# A three-helix minibinder against a YceI-like protein

A phenylalanine in a surface loop is the most distinctive residue of the site studied here, on a YceI-like domain-containing protein from Bacteroidota. Beside it lies a helical stretch rich in acidic side chains. The structures and binding effects described are a model's informed guesses, and none was measured.

Target sequence: MKRLLFLSLFIIGFFAFTHAQDATINSVKAKTTFFSVAPLEDISAVTNEATSSINKNTGQITVRIPIKSFDFPDELMEEHFNDNYLESDKFPMATFTGKITNPVDWKRLGKIDVTADGVLNIHGVNQQRTIAGSLIVGNNGVQLDSKFKVKLADFNIKIPKLVFQKIAESIDVTCQFVYEAK

Starting binder, 73 residues: MKELLEFLIKQVEEFPNKSPEEQEKIIELFEELKKEVREIYKSGNDENSEYLKEVLFLLMSFLIYIRKQRKNQ

Co-folded model of the target and the binder:
Amino acid sequence: MKRLLFLSLFIIGFFAFTHAQDATINSVKAKTTFFSVAPLEDISAVTNEATSSINKNTGQITVRIPIKSFDFPDELMEEHFNDNYLESDKFPMATFTGKITNPVDWKRLGKIDVTADGVLNIHGVNQQRTIAGSLIVGNNGVQLDSKFKVKLADFNIKIPKLVFQKIAESIDVTCQFVYEAK
Amino acid sequence: MKELLEFLIKQVEEFPNKSPEEQEKIIELFEELKKEVREIYKSGNDENSEYLKEVLFLLMSFLIYIRKQRKNQ
Repeated sequence: MKRLLFLSLFIIGFFAFTHAQDATINSVKAKTTFFSVAPLEDISAVTNEATSSINKNTGQITVRIPIKSFDFPDELMEEHFNDNYLESDKFPMATFTGKITNPVDWKRLGKIDVTADGVLNIHGVNQQRTIAGSLIVGNNGVQLDSKFKVKLADFNIKIPKLVFQKIAESIDVTCQFVYEAK
Repeated sequence: MKELLEFLIKQVEEFPNKSPEEQEKIIELFEELKKEVREIYKSGNDENSEYLKEVLFLLMSFLIYIRKQRKNQ
């Protein structure tokens, strides 16, 4: 009787460890878009090189965005953004590390609104943020969509006063991730 | 404000009133200064790196602005 109990506890412990290792889903497709909200000019850039992972058991989420991967329609604007706005040689990655705060039923197909609490790092500056988004749970994987604003001053991005142009104080960020099927 | 930045601001302010030939010379000057200032800023050896960043910001912002104005014509 005691030997059967030990064997049962050992098997249960092994399965629990295996489930914890398999809980993380990684992005296989991404689109991140930033928009400069300005009265006279809209500027957009797109990257498909961002990555994200979600631990379905804990709700942990990470996002990593290589700043130099943003594609701008104008190469001079791309150079300007990288050199003078974000200083991407010094600060090559934007990141978010956080936790999805509401319960998610990963077995139920459909759309669910979510929030994540975490640390947003841009330009080497950490800021605590709660970011809203939605998950679309499907048979062939999971999609995450999120939109949020970034105020440039919060991340130590200094904008000189220019006599011929008004420059936006904030940017709109749109993130879309498709995660692998489990 | 340092002497170079003041000079460049003045060129930007006077730009609409210049002849087409003078405008092209100012654009050429800004293109050359952008290359030179960018090299100095990227070298990391200049005590005035914040000043050079302001100069580079102005040069690049103006050149971008001019490219957009010319696309709209």

Initially, the binder's third helix ran from target L76 and H80 to the loop bearing that phenylalanine, F164, while its second helix faced the acidic residues. Every substitution was made in the binder, on the best design so far, termed the working design.

## The acidic face

The first variant combined Y41F and R67Q. Binder Y41 had hydrogen-bonded to target E87, and R67 had paired with target D74 and touched L76. After these substitutions, the binder was predicted to hold the target more loosely than the starting design did. It could not be placed reliably, but losing a hydroxyl and a positive charge plausibly weakened its hold on the carboxylates.

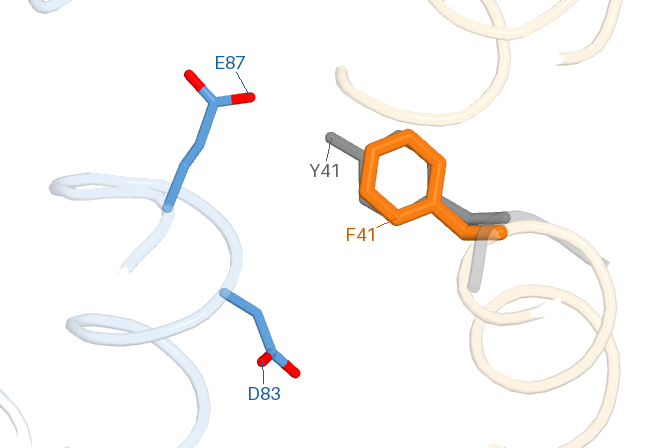
Y41F overlaid on the earlier pose near target D83 and E87, with the old side chain gray, the new one orange and target residues blue. Dashes in these pictures mark polar contacts in a single prediction; the description keeps to bonds found in a majority of the models.

M60R and S61N altered the middle of the third helix, where M60 lay against target E79 and H80, and S61 hydrogen-bonded to H80 and touched F164. The pair severely undermined the computed interaction. No dependable pose emerged to show why, although arginine might have seemed suited to this acidic surface.

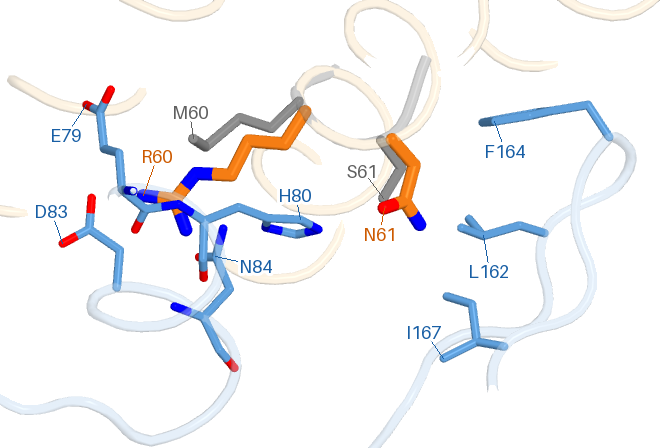
M60R and S61N overlaid on the earlier pose near target E79, H80 and F164.

R38K, made with L63S, replaced an arginine that formed salt bridges with target E79 and D83; L63 only grazed target L76. Predicted binding went down sharply, and the pose was uncertain. Lysine keeps the charge but may not span both carboxylates, and serine may have destabilized the helix.

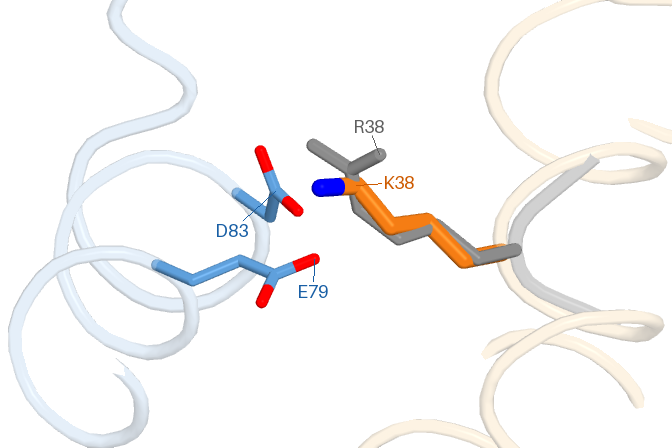
R38K overlaid on the earlier pose near target E79 and D83.

K34H and K42L removed two lysines, K34 at the fringe of target L76 and E79, and K42 paired with target D83 and D89. The target was expected to find this variant a looser partner. Its placement was unreliable, but reduced positive charge opposite an acidic face was a reasonable explanation.

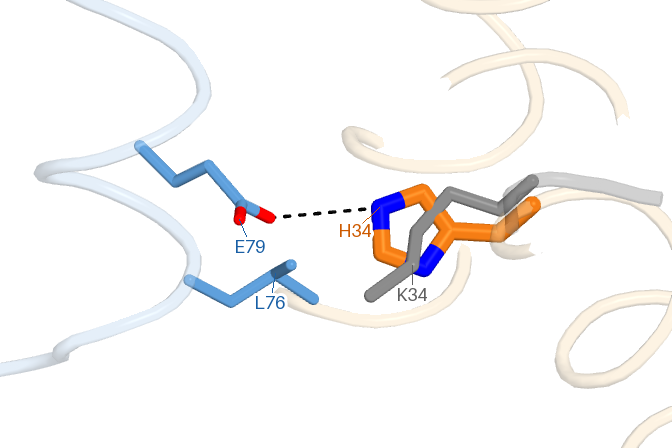
K34H beside target L76 and E79.

R38H again replaced the arginine bridging target E79 and D83, while L56Q replaced a leucine resting on target N84. The binder bearing both was predicted to stick far worse than the working design, and had no trustworthy pose. Histidine, shorter and mostly neutral, would probably sustain those salt bridges poorly.

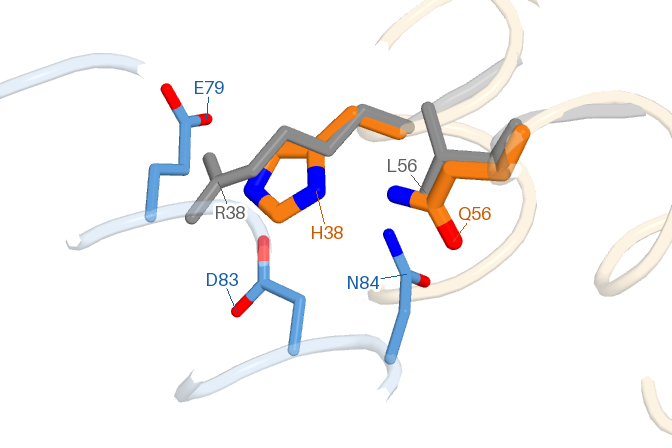
R38H and L56Q overlaid on the earlier pose near target E79, D83 and N84.

## Along the third helix

S61D changed the serine contacting target H80 and F164, and K68R a lysine that scarcely reached target E41. Upon these substitutions, the modelled complex formed more readily, and the variant became the working design. D61 lay against target V163 and F164 and hydrogen-bonded to the backbone of F164 and Q165. R68 touched target L40 and engaged E41 through a salt bridge and a backbone hydrogen bond. A carboxylate is a good acceptor for exposed loop amides, but either residue could have supplied the gain.

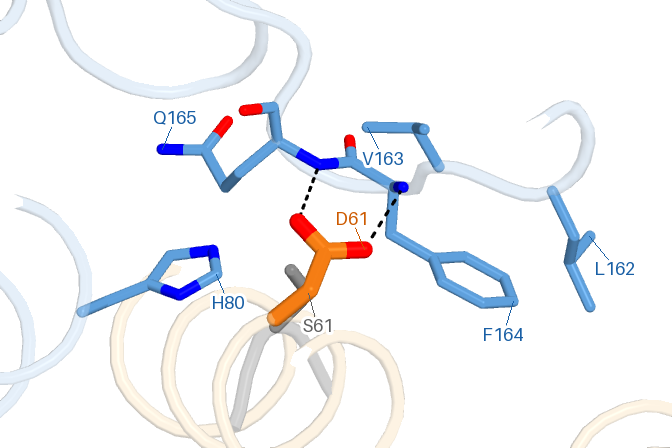
S61D among target H80, V163, F164 and Q165.

K34R and M60Y came next. By then K34 touched target L76 and paired with E79, while M60 still rested on E79 and H80. After the change, the binder was predicted to hold on more tightly, and both substitutions were retained. R34 kept the lysine's partners, whereas Y60 extended to target L76 and hydrogen-bonded to E79. Tyrosine probably suited this mixed patch by offering both a broad ring and a hydroxyl, though it was not tested alone.

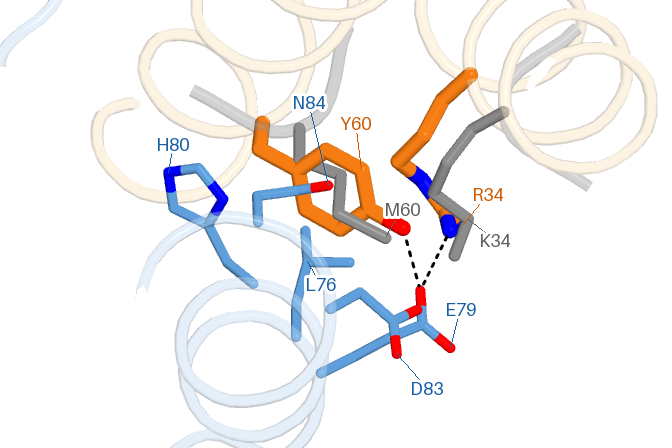
M60Y and K34R against target L76, E79 and H80.

L56K replaced a leucine now barely in reach of target N84, and Q69V a glutamine without a stable target contact. The computed interaction was reinforced, making this the working design. K56 hydrogen-bonded to N84, V69 stayed clear of the target, and binder L58 gained contacts with target P160 and L162. Polar character may suit position 56, although the repacking could also have contributed.

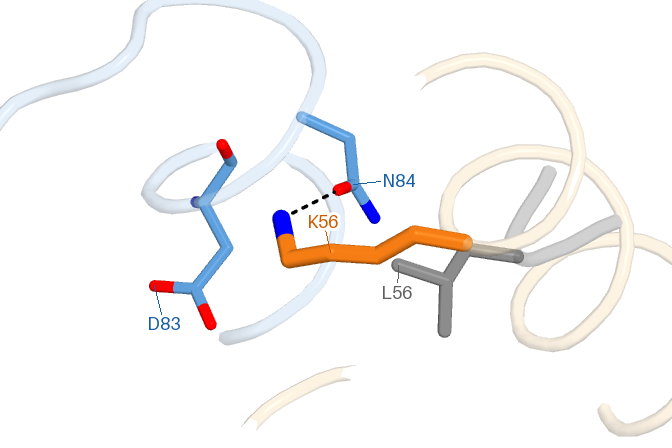
L56K beside target D83 and N84.

## The flanking helices and their neighbours

I9E and E39A affected an isoleucine just brushing target L162 and a glutamate with no lasting target contact. Predicted binding stayed about level, so the working design was kept. E9 leaned on target L162 and F164 without hydrogen bonding, and A39 made no steady contact, suggesting that both positions were peripheral.

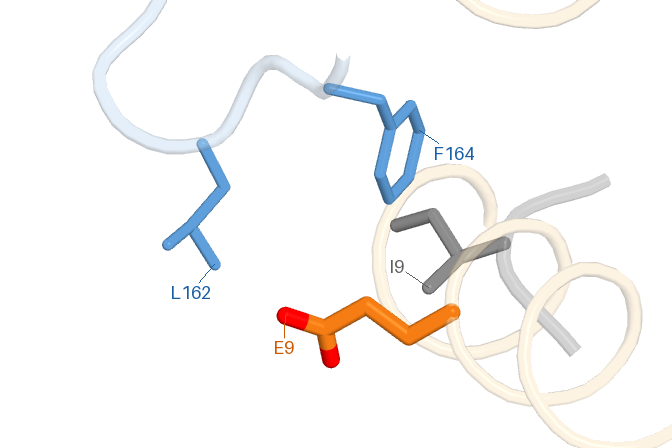
I9E near target L162 and F164, with the old binder overlaid on the new pose.

R38V and K53N removed the binder's salt bridges from R38 to target E79 and D83 and from K53 to target E87. The target was expected to find this binder a looser partner. Neither replacement kept a stable contact, presumably because short, neutral side chains could not engage the carboxylates.

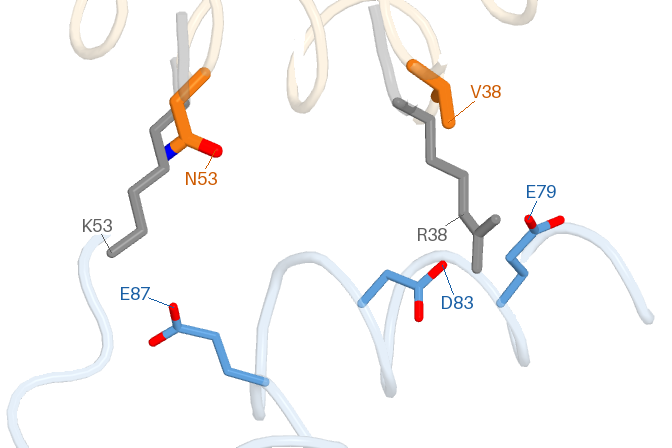
R38V and K53N opposite target E79, D83 and E87.

R38Q replaced the same bridging arginine, alongside L58F at a leucine lying on target P160, L162 and V163. This variant was predicted to stick worse than the working design. Q38 managed only a hydrogen bond to D83, and F58 shifted to target L162 and F164. Lost charge, altered loop packing or both could have been responsible.

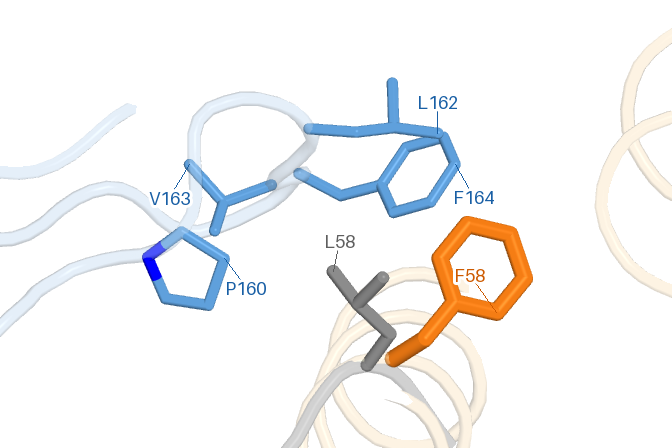
L58F against target P160, L162, V163 and F164.

## The F164 loop and its surroundings

V12G and D61T changed a valine touching target F164 and the aspartate bonded to the loop backbone. Upon these substitutions, the modelled complex formed far less readily. G12 lost contact, and T61 hydrogen-bonded to target H80 and touched L162 and Q165 without making the backbone bonds. The loop had probably lost both nonpolar cover and polar anchoring.

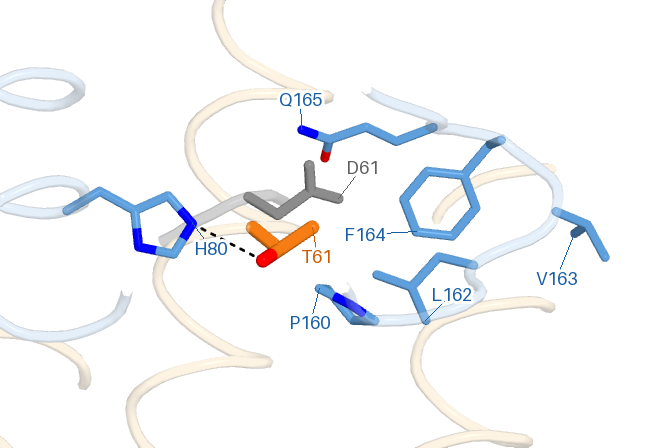
D61T among target H80, L162, F164 and Q165.

K53Y replaced the lysine paired with target E87, and F62D a phenylalanine resting on target F164. Afterwards, the binder was predicted to hold on much more loosely. The pose was unresolved, but tyrosine cannot form a salt bridge, and a carboxylate would likely be a poor neighbour for the F164 ring.

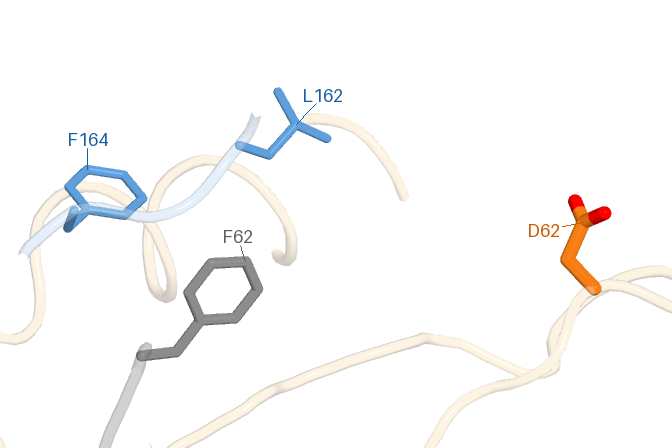
F62D overlaid on the earlier pose near target L162 and F164.

R34H and D61L replaced the arginine contacting target L76 and E79 and the aspartate anchoring the loop. They greatly undermined the computed interaction and left no credible pose. Leucine's side chain cannot accept hydrogen bonds and histidine carries little charge, so two polar attachments were probably compromised together.

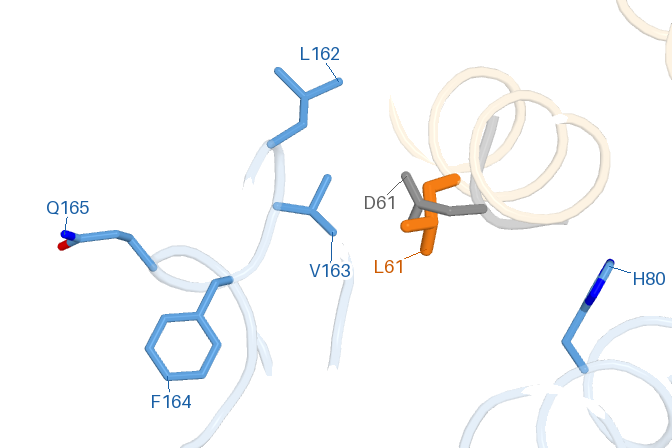
D61L near target H80, V163, F164 and Q165.

I9F, at the margin of target L162, accompanied F57A, at a ring nestled among target H80, N84, Y85, I159, P160 and V163. Predicted binding fell steeply. The binder shifted, A57 touched only P160, and F9 just grazed V163. Since position 9 had tolerated glutamate, emptying the pocket between the target's helix and loop seemed the likelier cause.

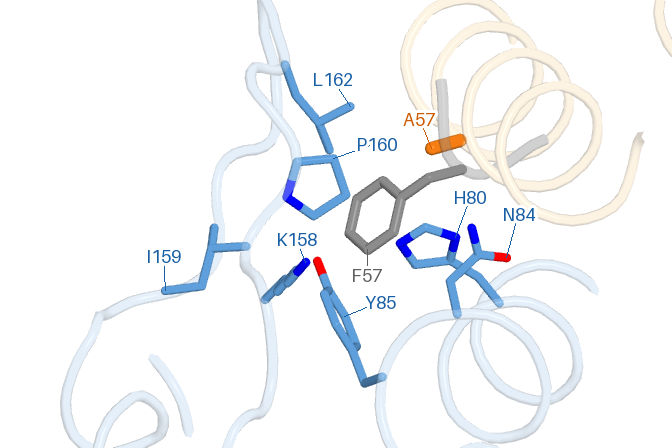
F57A among target H80, N84, Y85, I159 and P160.

R34Y again replaced the partner of target L76 and E79, while Y41T shortened a tyrosine now only weakly touching target E87. The target was expected to find this variant a far looser partner. Without a reliable pose, loss of the E79 salt bridge remained only a plausible explanation.

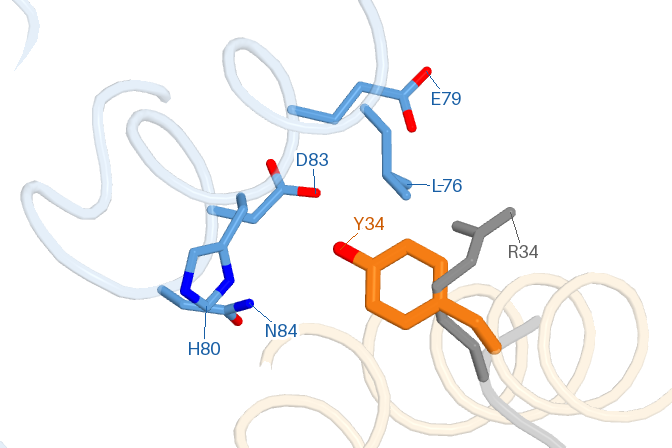
R34Y overlaid on the earlier pose near target L76 and E79.

K56T changed the lysine hydrogen-bonded to target N84, and F62W the ring against target F164. This binder was predicted to stick about as well as the working design, which was kept. T56 barely reached N84, while W62 maintained the F164 contact and hydrogen-bonded to the backbone of target L162. Either both changes mattered little or they offset each other.

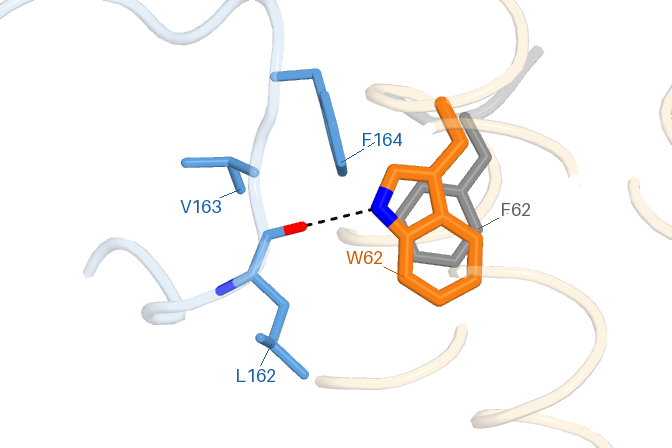
F62W beside target L162, V163 and F164.

R38Q and D61M replaced the arginine spanning target E79 and D83 and the aspartate bonded to the loop backbone. The modelled complex formed less readily. Q38 again hydrogen-bonded only to D83, M61 turned toward target L40, E41 and V163, and binder V12 and F62 lost contact with F164. The new packing apparently could not make up for the lost attachments.

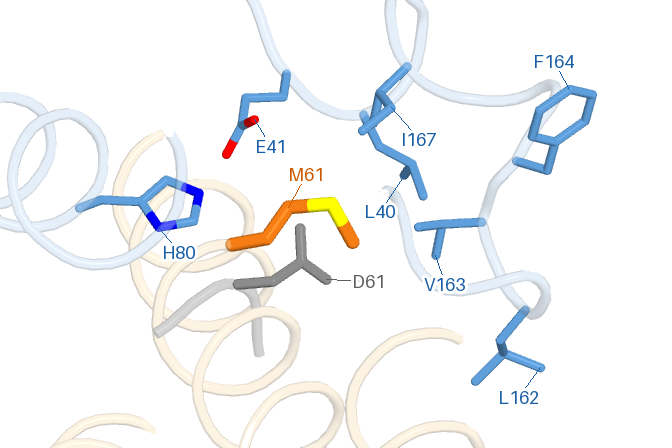
D61M among target L40, E41, V163 and F164.

## The interface as a whole

The best design carried K34R, L56K, M60Y, S61D, K68R and Q69V. It was predicted to bind far better than the starting design, with a confidently modelled interface.

Final binder: MKELLEFLIKQVEEFPNKSPEEQEKIIELFEELRKEVREIYKSGNDENSEYLKEVKFLLYDFLIYIRRVRKNQ

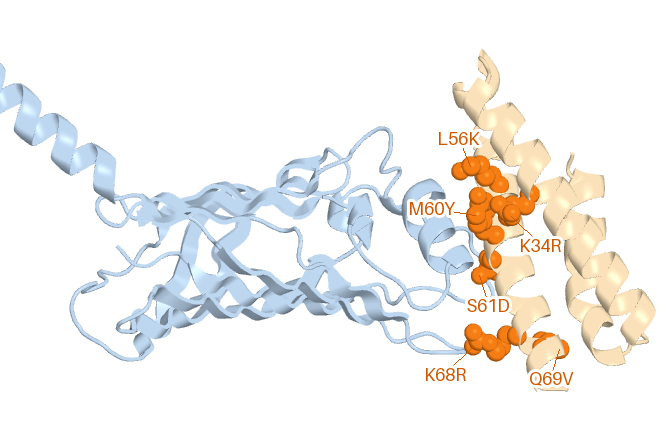
The final complex, with the target pale blue, the binder pale orange and side chains that differ from the start shown as orange spheres.

Because substitutions came in pairs, preferences at single positions remained inferences. The predictions favored a nonpolar core on the binder: F57 between the target's helix and loop, L58 along that loop, and V12 with an aromatic residue at 62 against target F164. They also favored aspartate at 61 for the loop backbone and tyrosine at 60 across target L76, E79 and H80.

Around this core, they favored long, positive side chains: R34 and R38 for target E79 and D83, K53 for target E87, and R68 for target E41. Binder positions 9, 39 and 56 appeared more permissive. The changes to avoid, on these predictions, were removing the basic anchors, exchanging R38 even for lysine, shrinking F57 or V12, placing an acid at 62, and giving up the carboxylate at 61.